Designing a helical minibinder for a VanZ-like protein

A surface that mixes arginines and histidines with exposed hydrophobic side chains poses a chemical problem: a binder must cover the greasy parts while compensating the polar groups for the water they lose. The site considered here, on a VanZ-like domain-containing protein from Verrucomicrobiota, was such a surface.

Target sequence: MKPLIRLLLHAGWAPLAVLVFHRLIQHTPFREPLDFVMHYSGGLAITYFLWHALDFFGHWLGQLTLFARYLFAFALACTVGVFWEFGEFASDIFLHTHIQYSIGETMRDLIADATGATTTLMLLLLGRWLRGGK

Starting binder, 88 residues long: DPELDEAREKLREFREFYEEIEANPSPDDLVNLDTLAERVHLFADYAASDATYISDPEIKAAVEDLVVEAKELESLTFALIREIRAAA

Here is the predicted structure of the unmutated complex.
């Protein structure tokens, strides 16, 4: 089985689930109250996906130690969050949407993304500890 | 089955790396053992996931045996980490 297909089958469900949930609430009254939860869940899911992607494709970056893999997963997850906000900004400018209401909202979205990423990494550490990693 | 043969070879490589360190353990090996334990864990998870898509019962059973072997190697790797830390 090709490595990309194995990655998508094993870990692709997480970001897909968040995207589907986002689409289901996008035009409902729950969009604004759940905005933080959506970004937090996005941070959780994308970090989980990137953790597995680094196992499949991390050799393109050289030999990654476990510590380096944690750092790359976090940094890449935050980068995805930043580019997501860039996409919202570009949509508002060029497609005349009204997605970004304020700088404060964008900062809260990025904090939610990073908090979700941190939570995934802490859960991976806990799972490792429970398997005997301490 | 070439995918099964590839999986067997990968687990053999992990086991050989563990055995090299076990023969002459050192605190300098802890970084590599930490990495090995995680790679072997993920190998087991991926093999278990792959087994759900295998129709041939003989190949499915062989992959499930690899999952068991990988989980055992992970446990051995954590035990070796603890031994090295205790001796330091």
């Amino acid at each position: 089985m090709k490595p990309l297909i194995r990655l998508l089958l094993h870990a692709g469900w997480a970001p897909l689930a968040v995207l589907v949930f986002h689409r289901l609430i996008q035009h409902t009254p729950f969009r604004e109250p759940l905005d933080f939860v959506m970004h937090y869940s996005g941070g959780l899911a994308i970090t989980y996906f990137l953790w597995h992607a680094l196992d499949f494709f991390g050799h393109w970056l050289g030999q990654l130690t476990l510590f380096a893999r944690y750092l790359f997963a976090f940094a890449l997850a935050c980068t995805v969050g930043v580019f997501w906000e860039f996409g919202e900004f570009a949509s508002d400018i060029f497609l005349h949407t009204h997605i970004q209401y304020s700088i404060g909202e964008t900062m809260r979205d990025l904090i939610a993304d990073a908090t979700g990423a941190t939570t995934t990494l802490m859960l991976l550490l806990l799972g490792r500890w429970l398997r005997g990693g301490k | 089955d070439p995918e099964l043969d590839e999986a067997r070879e990968k687990l053999r490589e992990f086991r050989e790396f563990y055995e090299e360190i076990e023969a002459n353990p050192s605190p300098d090996d802890l970084v590599n053992l930490d990495t090995l334990a995680e790679r072997v864990h993920l190998f087991a998870d991926y093999a278990a996931s792959d087994a759900t898509y295998i129709s041939d019962p003989e190949i499915k059973a062989a992959v499930e045996d690899l999952v068991v072997e990988a989980k055992e190697l992970e446990s051995l790797t954590f035990a070796l980490i603890r031994e090295i830390r205790a001796a330091a």

All structures and all verdicts on binding below came from computation, with nothing measured by experiment. In each trial a script mutated the best binder so far, called the template, and the variant was compared with it. Mutations always refer to the binder.

Trial 1 made D34E in helix 2, where the aspartate held target R128 through a salt bridge and a backbone hydrogen bond. The variant outperformed the start in silico and became the template. Glutamate kept both interactions, and binder Y46 gained contact with target D55. The extra methylene may have let the same charge reach the arginine more comfortably.

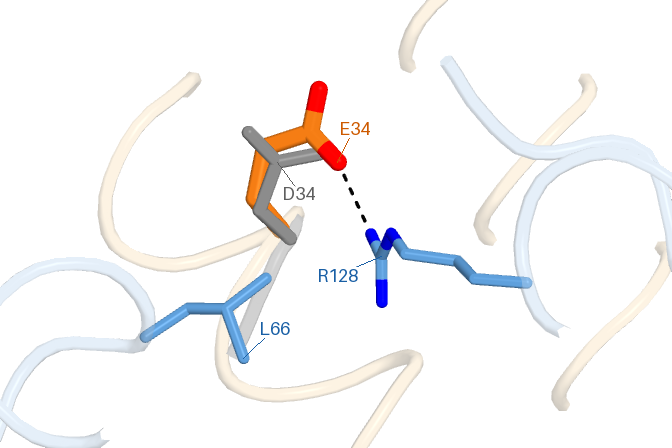
D34E beside target L66 and R128, with the old side chain gray, the new one orange and target residues blue. Only one of the repeated predictions is pictured each time, with dashes for its possible hydrogen bonds; a bond that most other predictions lack is treated as absent in the text.

Trial 2 made E38K in helix 2. The glutamate lay against target W51 and L66 and formed salt bridges with target R128 and R131. This variant underperformed severely in silico and was dropped. No reliable binding arrangement was predicted, probably because lysine brought a positive charge to where the arginines had met a negative one.

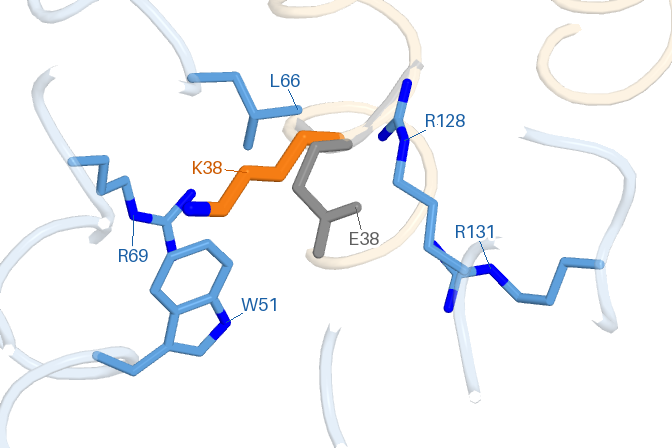
E38K laid onto the template's pose, with target W51, L66, R128 and R131.

Trial 3 replaced the same glutamate through E38V and added E3L in helix 1, where E3 hydrogen-bonded to the backbone of target M1. The pair also fell far below the template and could not be placed on the target with confidence. Valine carries no repelling charge, so simply losing the acid may have been enough, although E3L could have contributed.

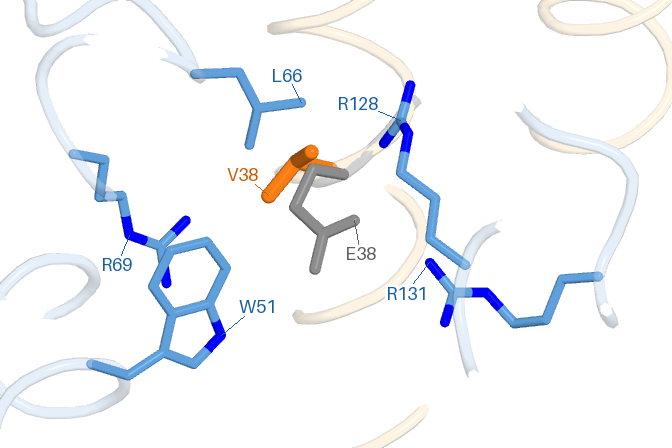
E38V overlaid on the template's pose, among target W51, L66, R128 and R131.

Trial 4 made R85A in helix 3, trimming an arginine that only grazed target K134. The result was about level with the template, which was retained. Alanine made no lasting target contact, suggesting that this position contributed little either way.

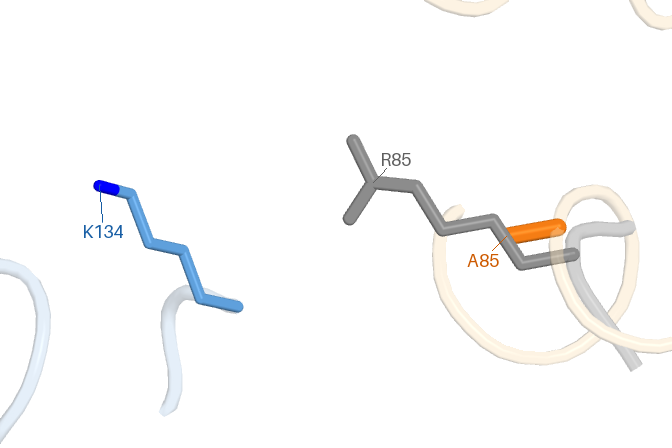
R85A near target K134.

Trial 5 combined D45E in helix 2 with K60R in helix 3. Binder D45 hydrogen-bonded to target H10, while K60 had no consistent partner on the target. Outperforming the template in silico, the pair was carried forward. E45 now rested against H10, R60 stayed out of contact, and binder R39 gained a salt bridge to target D55 while approaching the like-charged target R69. The longer acid seemed the likelier cause, but neither mutation was tested alone.

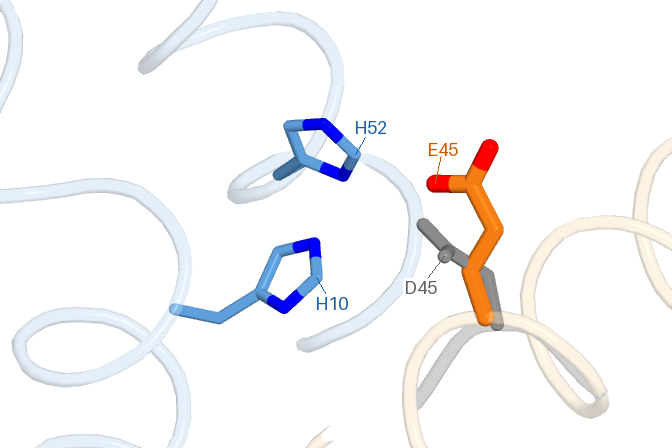
D45E with target H10 and H52.

Trial 6 paired F17D in helix 1 with S49F in helix 2. Binder F17 did not engage the target, and S49 only brushed target H10. The variant outperformed the template in silico and replaced it. D17 remained uninvolved, whereas F49 lay across target M1, R6, L9 and H10. Binder R39 switched from target D55 to Q63, and binder E45 gained a hydrogen bond to H10. The ring plausibly covered surface that serine could not reach, though its effect was not separated from that of F17D.

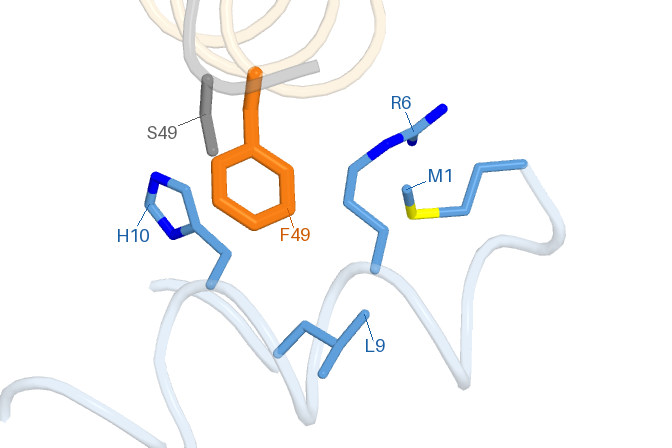
S49F with target M1, R6, L9 and H10.

Trial 7 introduced E34R and Y53T, both in helix 2. The glutamate paired with target R128, and the tyrosine leaned on target M1. Together they underperformed by a wide margin and were discarded. R34 kept the backbone hydrogen bond but lost the salt bridge, and T53 no longer reached the target. Repulsion between arginines and lost packing may both have mattered.

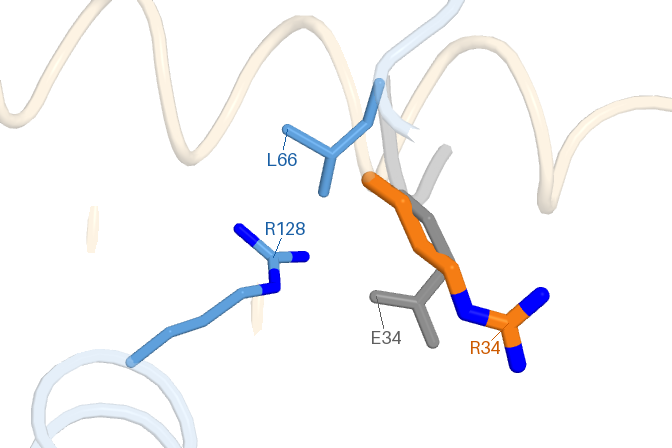
E34R beside target L66 and R128.

Trial 8 made L42H in the middle of helix 2, where leucine lightly touched target W51, H52 and R69. In silico, it underperformed and was not kept. Histidine hydrogen-bonded to target W51 and R69 and pressed against target D55, while binder R39 left target Q63. The new bonds perhaps failed to repay the cost of burying a polar ring and rearranging its neighbours.

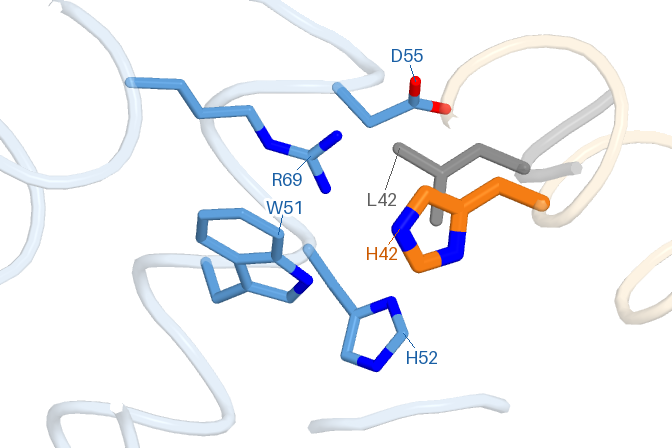
L42H among target W51, H52, D55 and R69.

Trial 9 made F78I in helix 3, where the ring covered target R128, R131 and G132. The template stayed, because the variant underperformed it. Isoleucine touched only G132. A flat aromatic face can lie along arginine side chains, which a shorter, branched residue apparently could not do here.

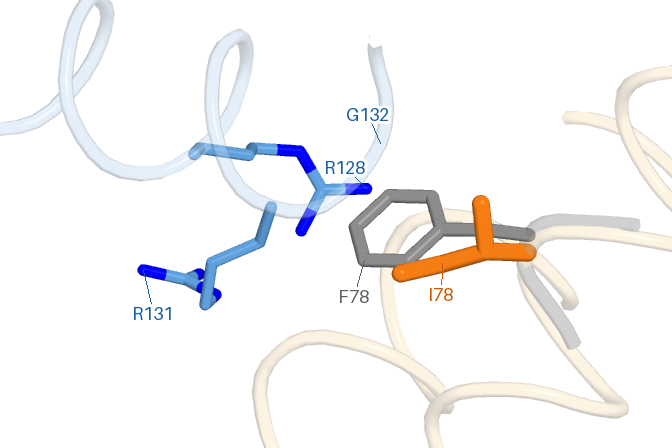
F78I with target R128, R131 and G132.

Trial 10 brought together A37Y and R39E in helix 2. The alanine just reached target R128, and the arginine lay against target Q63 and hydrogen-bonded to it. A large drop in computed performance ruled the pair out. Y37 settled on target R128, E39 only skimmed target D55 and R69, binder F78 lost its arginine contacts, and binder R82 lost its bond to the backbone of target G132. Tyrosine may have displaced F78, and an acid near D55 may have added repulsion.

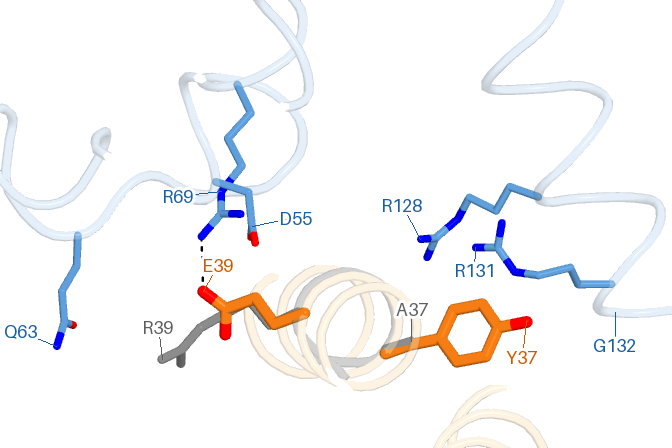
R39E and A37Y with target D55, Q63, R69, R128, R131 and G132.

Trial 11 changed that same alanine beside target R128 on its own, as A37E. It underperformed in silico and was set aside. E37 formed salt bridges with target R128 and R131, but binder E34 and E38 both lost their hold on R128. The added acid seemed to compete for an arginine that was already well served.

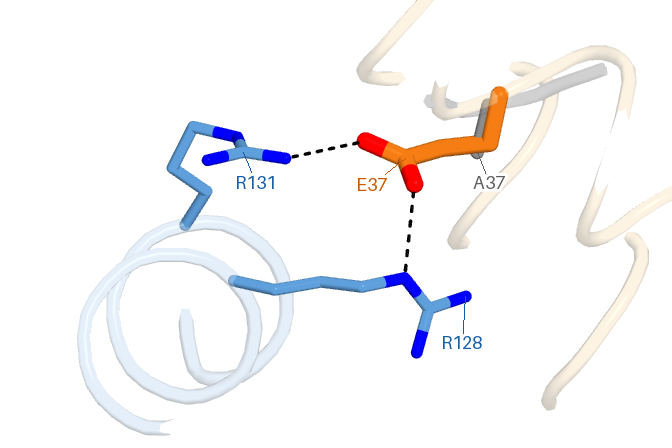
A37E beside target R128 and R131.

Trial 12 made T35W and E45S in helix 2. Binder T35 touched target T65 and hydrogen-bonded to the backbone of target L66, while E45 engaged target H10. The variant underperformed heavily, leaving the template unchanged. Tryptophan contacted target W51, L54, D55 and R69, serine lost H10, and the binder shifted on the target. The bulky ring may have forced that move, with the loss at H10 possibly adding to the cost.

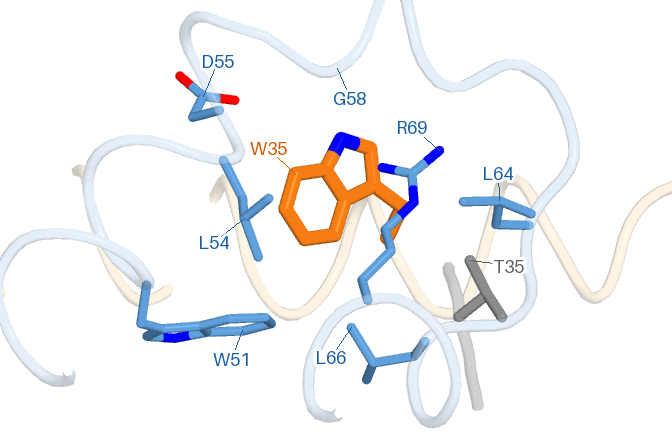
T35W among target W51, L54, D55, L66 and R69.

Trial 13 joined L42Q to F78L, replacing the leucine near target W51, H52 and R69 and the ring over target R128, R131 and G132. This combination was rejected after greatly underperforming in silico. Q42 hydrogen-bonded to target H52 and touched target D55, while L78 retained only G132. Both changes echoed the earlier single mutations at these positions, so their penalties may have accumulated.

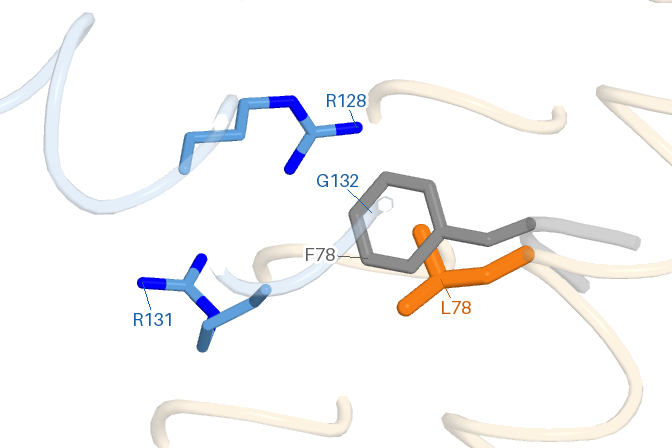
F78L with target R128, R131 and G132.

Trial 14 made D50W in helix 2, where the aspartate formed a salt bridge with target R6. It underperformed sharply and went no further. Tryptophan lay against R6, and binder E3 took up a salt bridge with that arginine, but binder E45 lost its hydrogen bond to target H10. Neither the ring nor the substitute pairing appeared to make up for the acid at position 50.

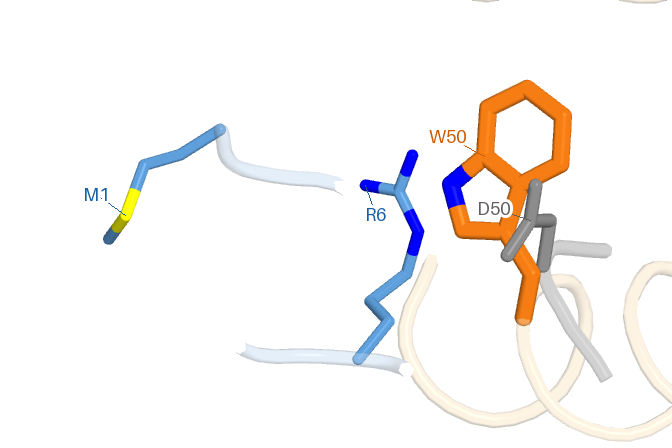
D50W near target M1 and R6.

Trial 15 made Y46F in helix 2. The tyrosine contacted target R6, H52 and D55 and hydrogen-bonded to H52. Without the hydroxyl, the design underperformed in silico, so tyrosine stayed. F46 touched target R6, L7, H10 and H52 but lacked the hydrogen bond, and binder F49 lost contact with target M1 and R6. The hydroxyl probably helped to position the ring.

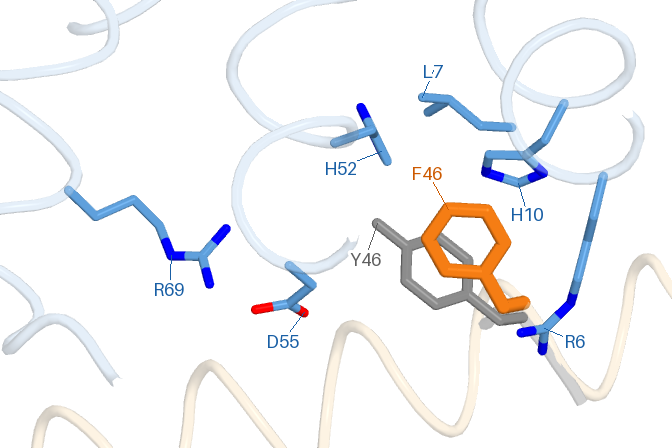
Y46F among target R6, L7, H10, H52 and D55.

Trial 16 altered the same tyrosine through Y46I and added H41N in helix 2, where histidine lay against target R131 and hydrogen-bonded to it. The template far outperformed this variant and was kept. N41 preserved both kinds of contact, whereas I46 touched target R6 and H10 and lost H52 and D55. That pointed toward the missing tyrosine, without excluding a cost from H41N.

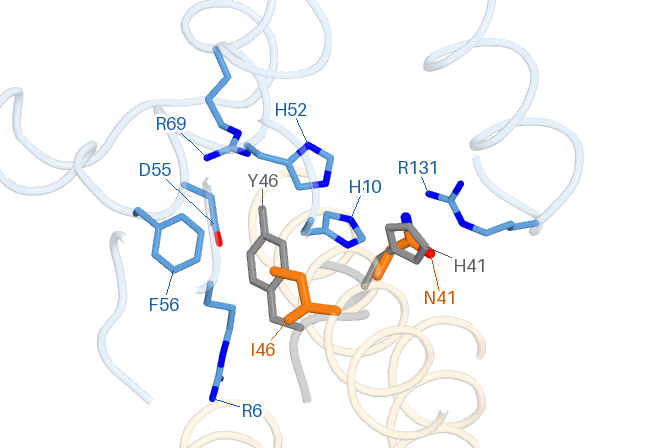
Y46I and H41N with target R6, H10, H52, D55 and R131.

Trial 17 combined E45K with Y53W, changing the glutamate bonded to target H10 and the tyrosine resting on target M1. The pair underperformed in silico and was not adopted. K45 hydrogen-bonded to target Y48 instead of H10, and W53 made no persistent contact. Either loss could have explained the result.

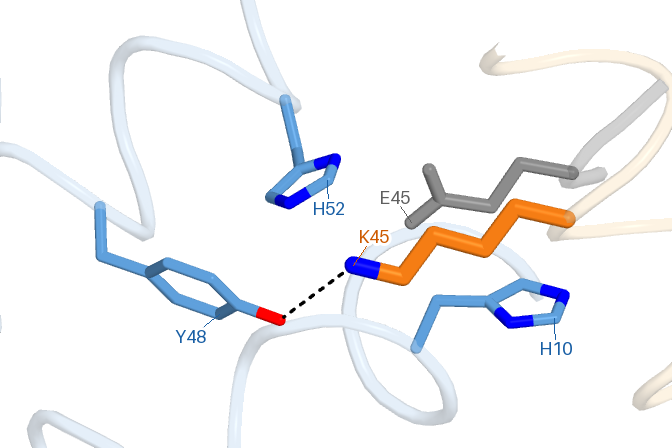
E45K with target H10, Y48 and H52.

The best design overall was the template from trial 6, carrying F17D, D34E, D45E, S49F and K60R. It far outperformed the start in silico, and its interface was predicted with confidence.

Final sequence: DPELDEAREKLREFREDYEEIEANPSPDDLVNLETLAERVHLFAEYAAFDATYISDPEIRAAVEDLVVEAKELESLTFALIREIRAAA

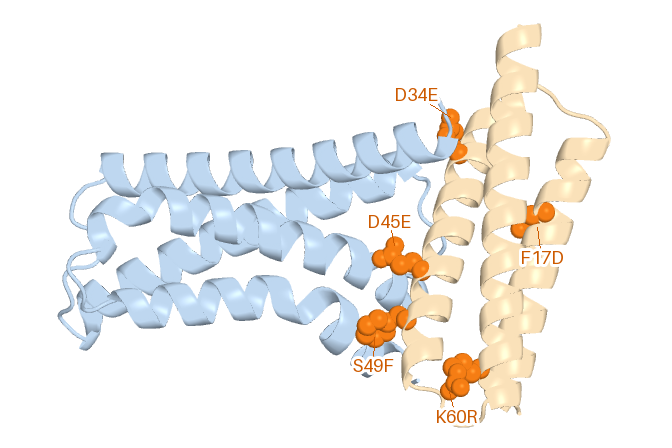
The final complex, with the target pale blue, the binder pale orange and side chains that differ from the start as orange spheres.

The predictions favored a binder whose helix 2 presented well-placed acids to the target's arginines: E34 to target R128, E38 to target R128 and R131, and D50 to target R6. Binder H41 and E74 also met R131. Aromatic rings were favored alongside these charges, with binder F78 over target R128 and R131 and binder Y46 hydrogen-bonded to target H52. Around target M1 and H10, the preferred design carried E45, F49 and Y53, and it kept the small, polar T35 by the backbone of target L66, although the evidence for these came only from paired mutations.

The predictions disfavored positive charge at binder positions 34 and 38, tryptophan in place of D50, aliphatic replacements for F78, polar replacements for L42 and larger residues at A37. New contacts tended not to improve predicted binding when they displaced existing ones.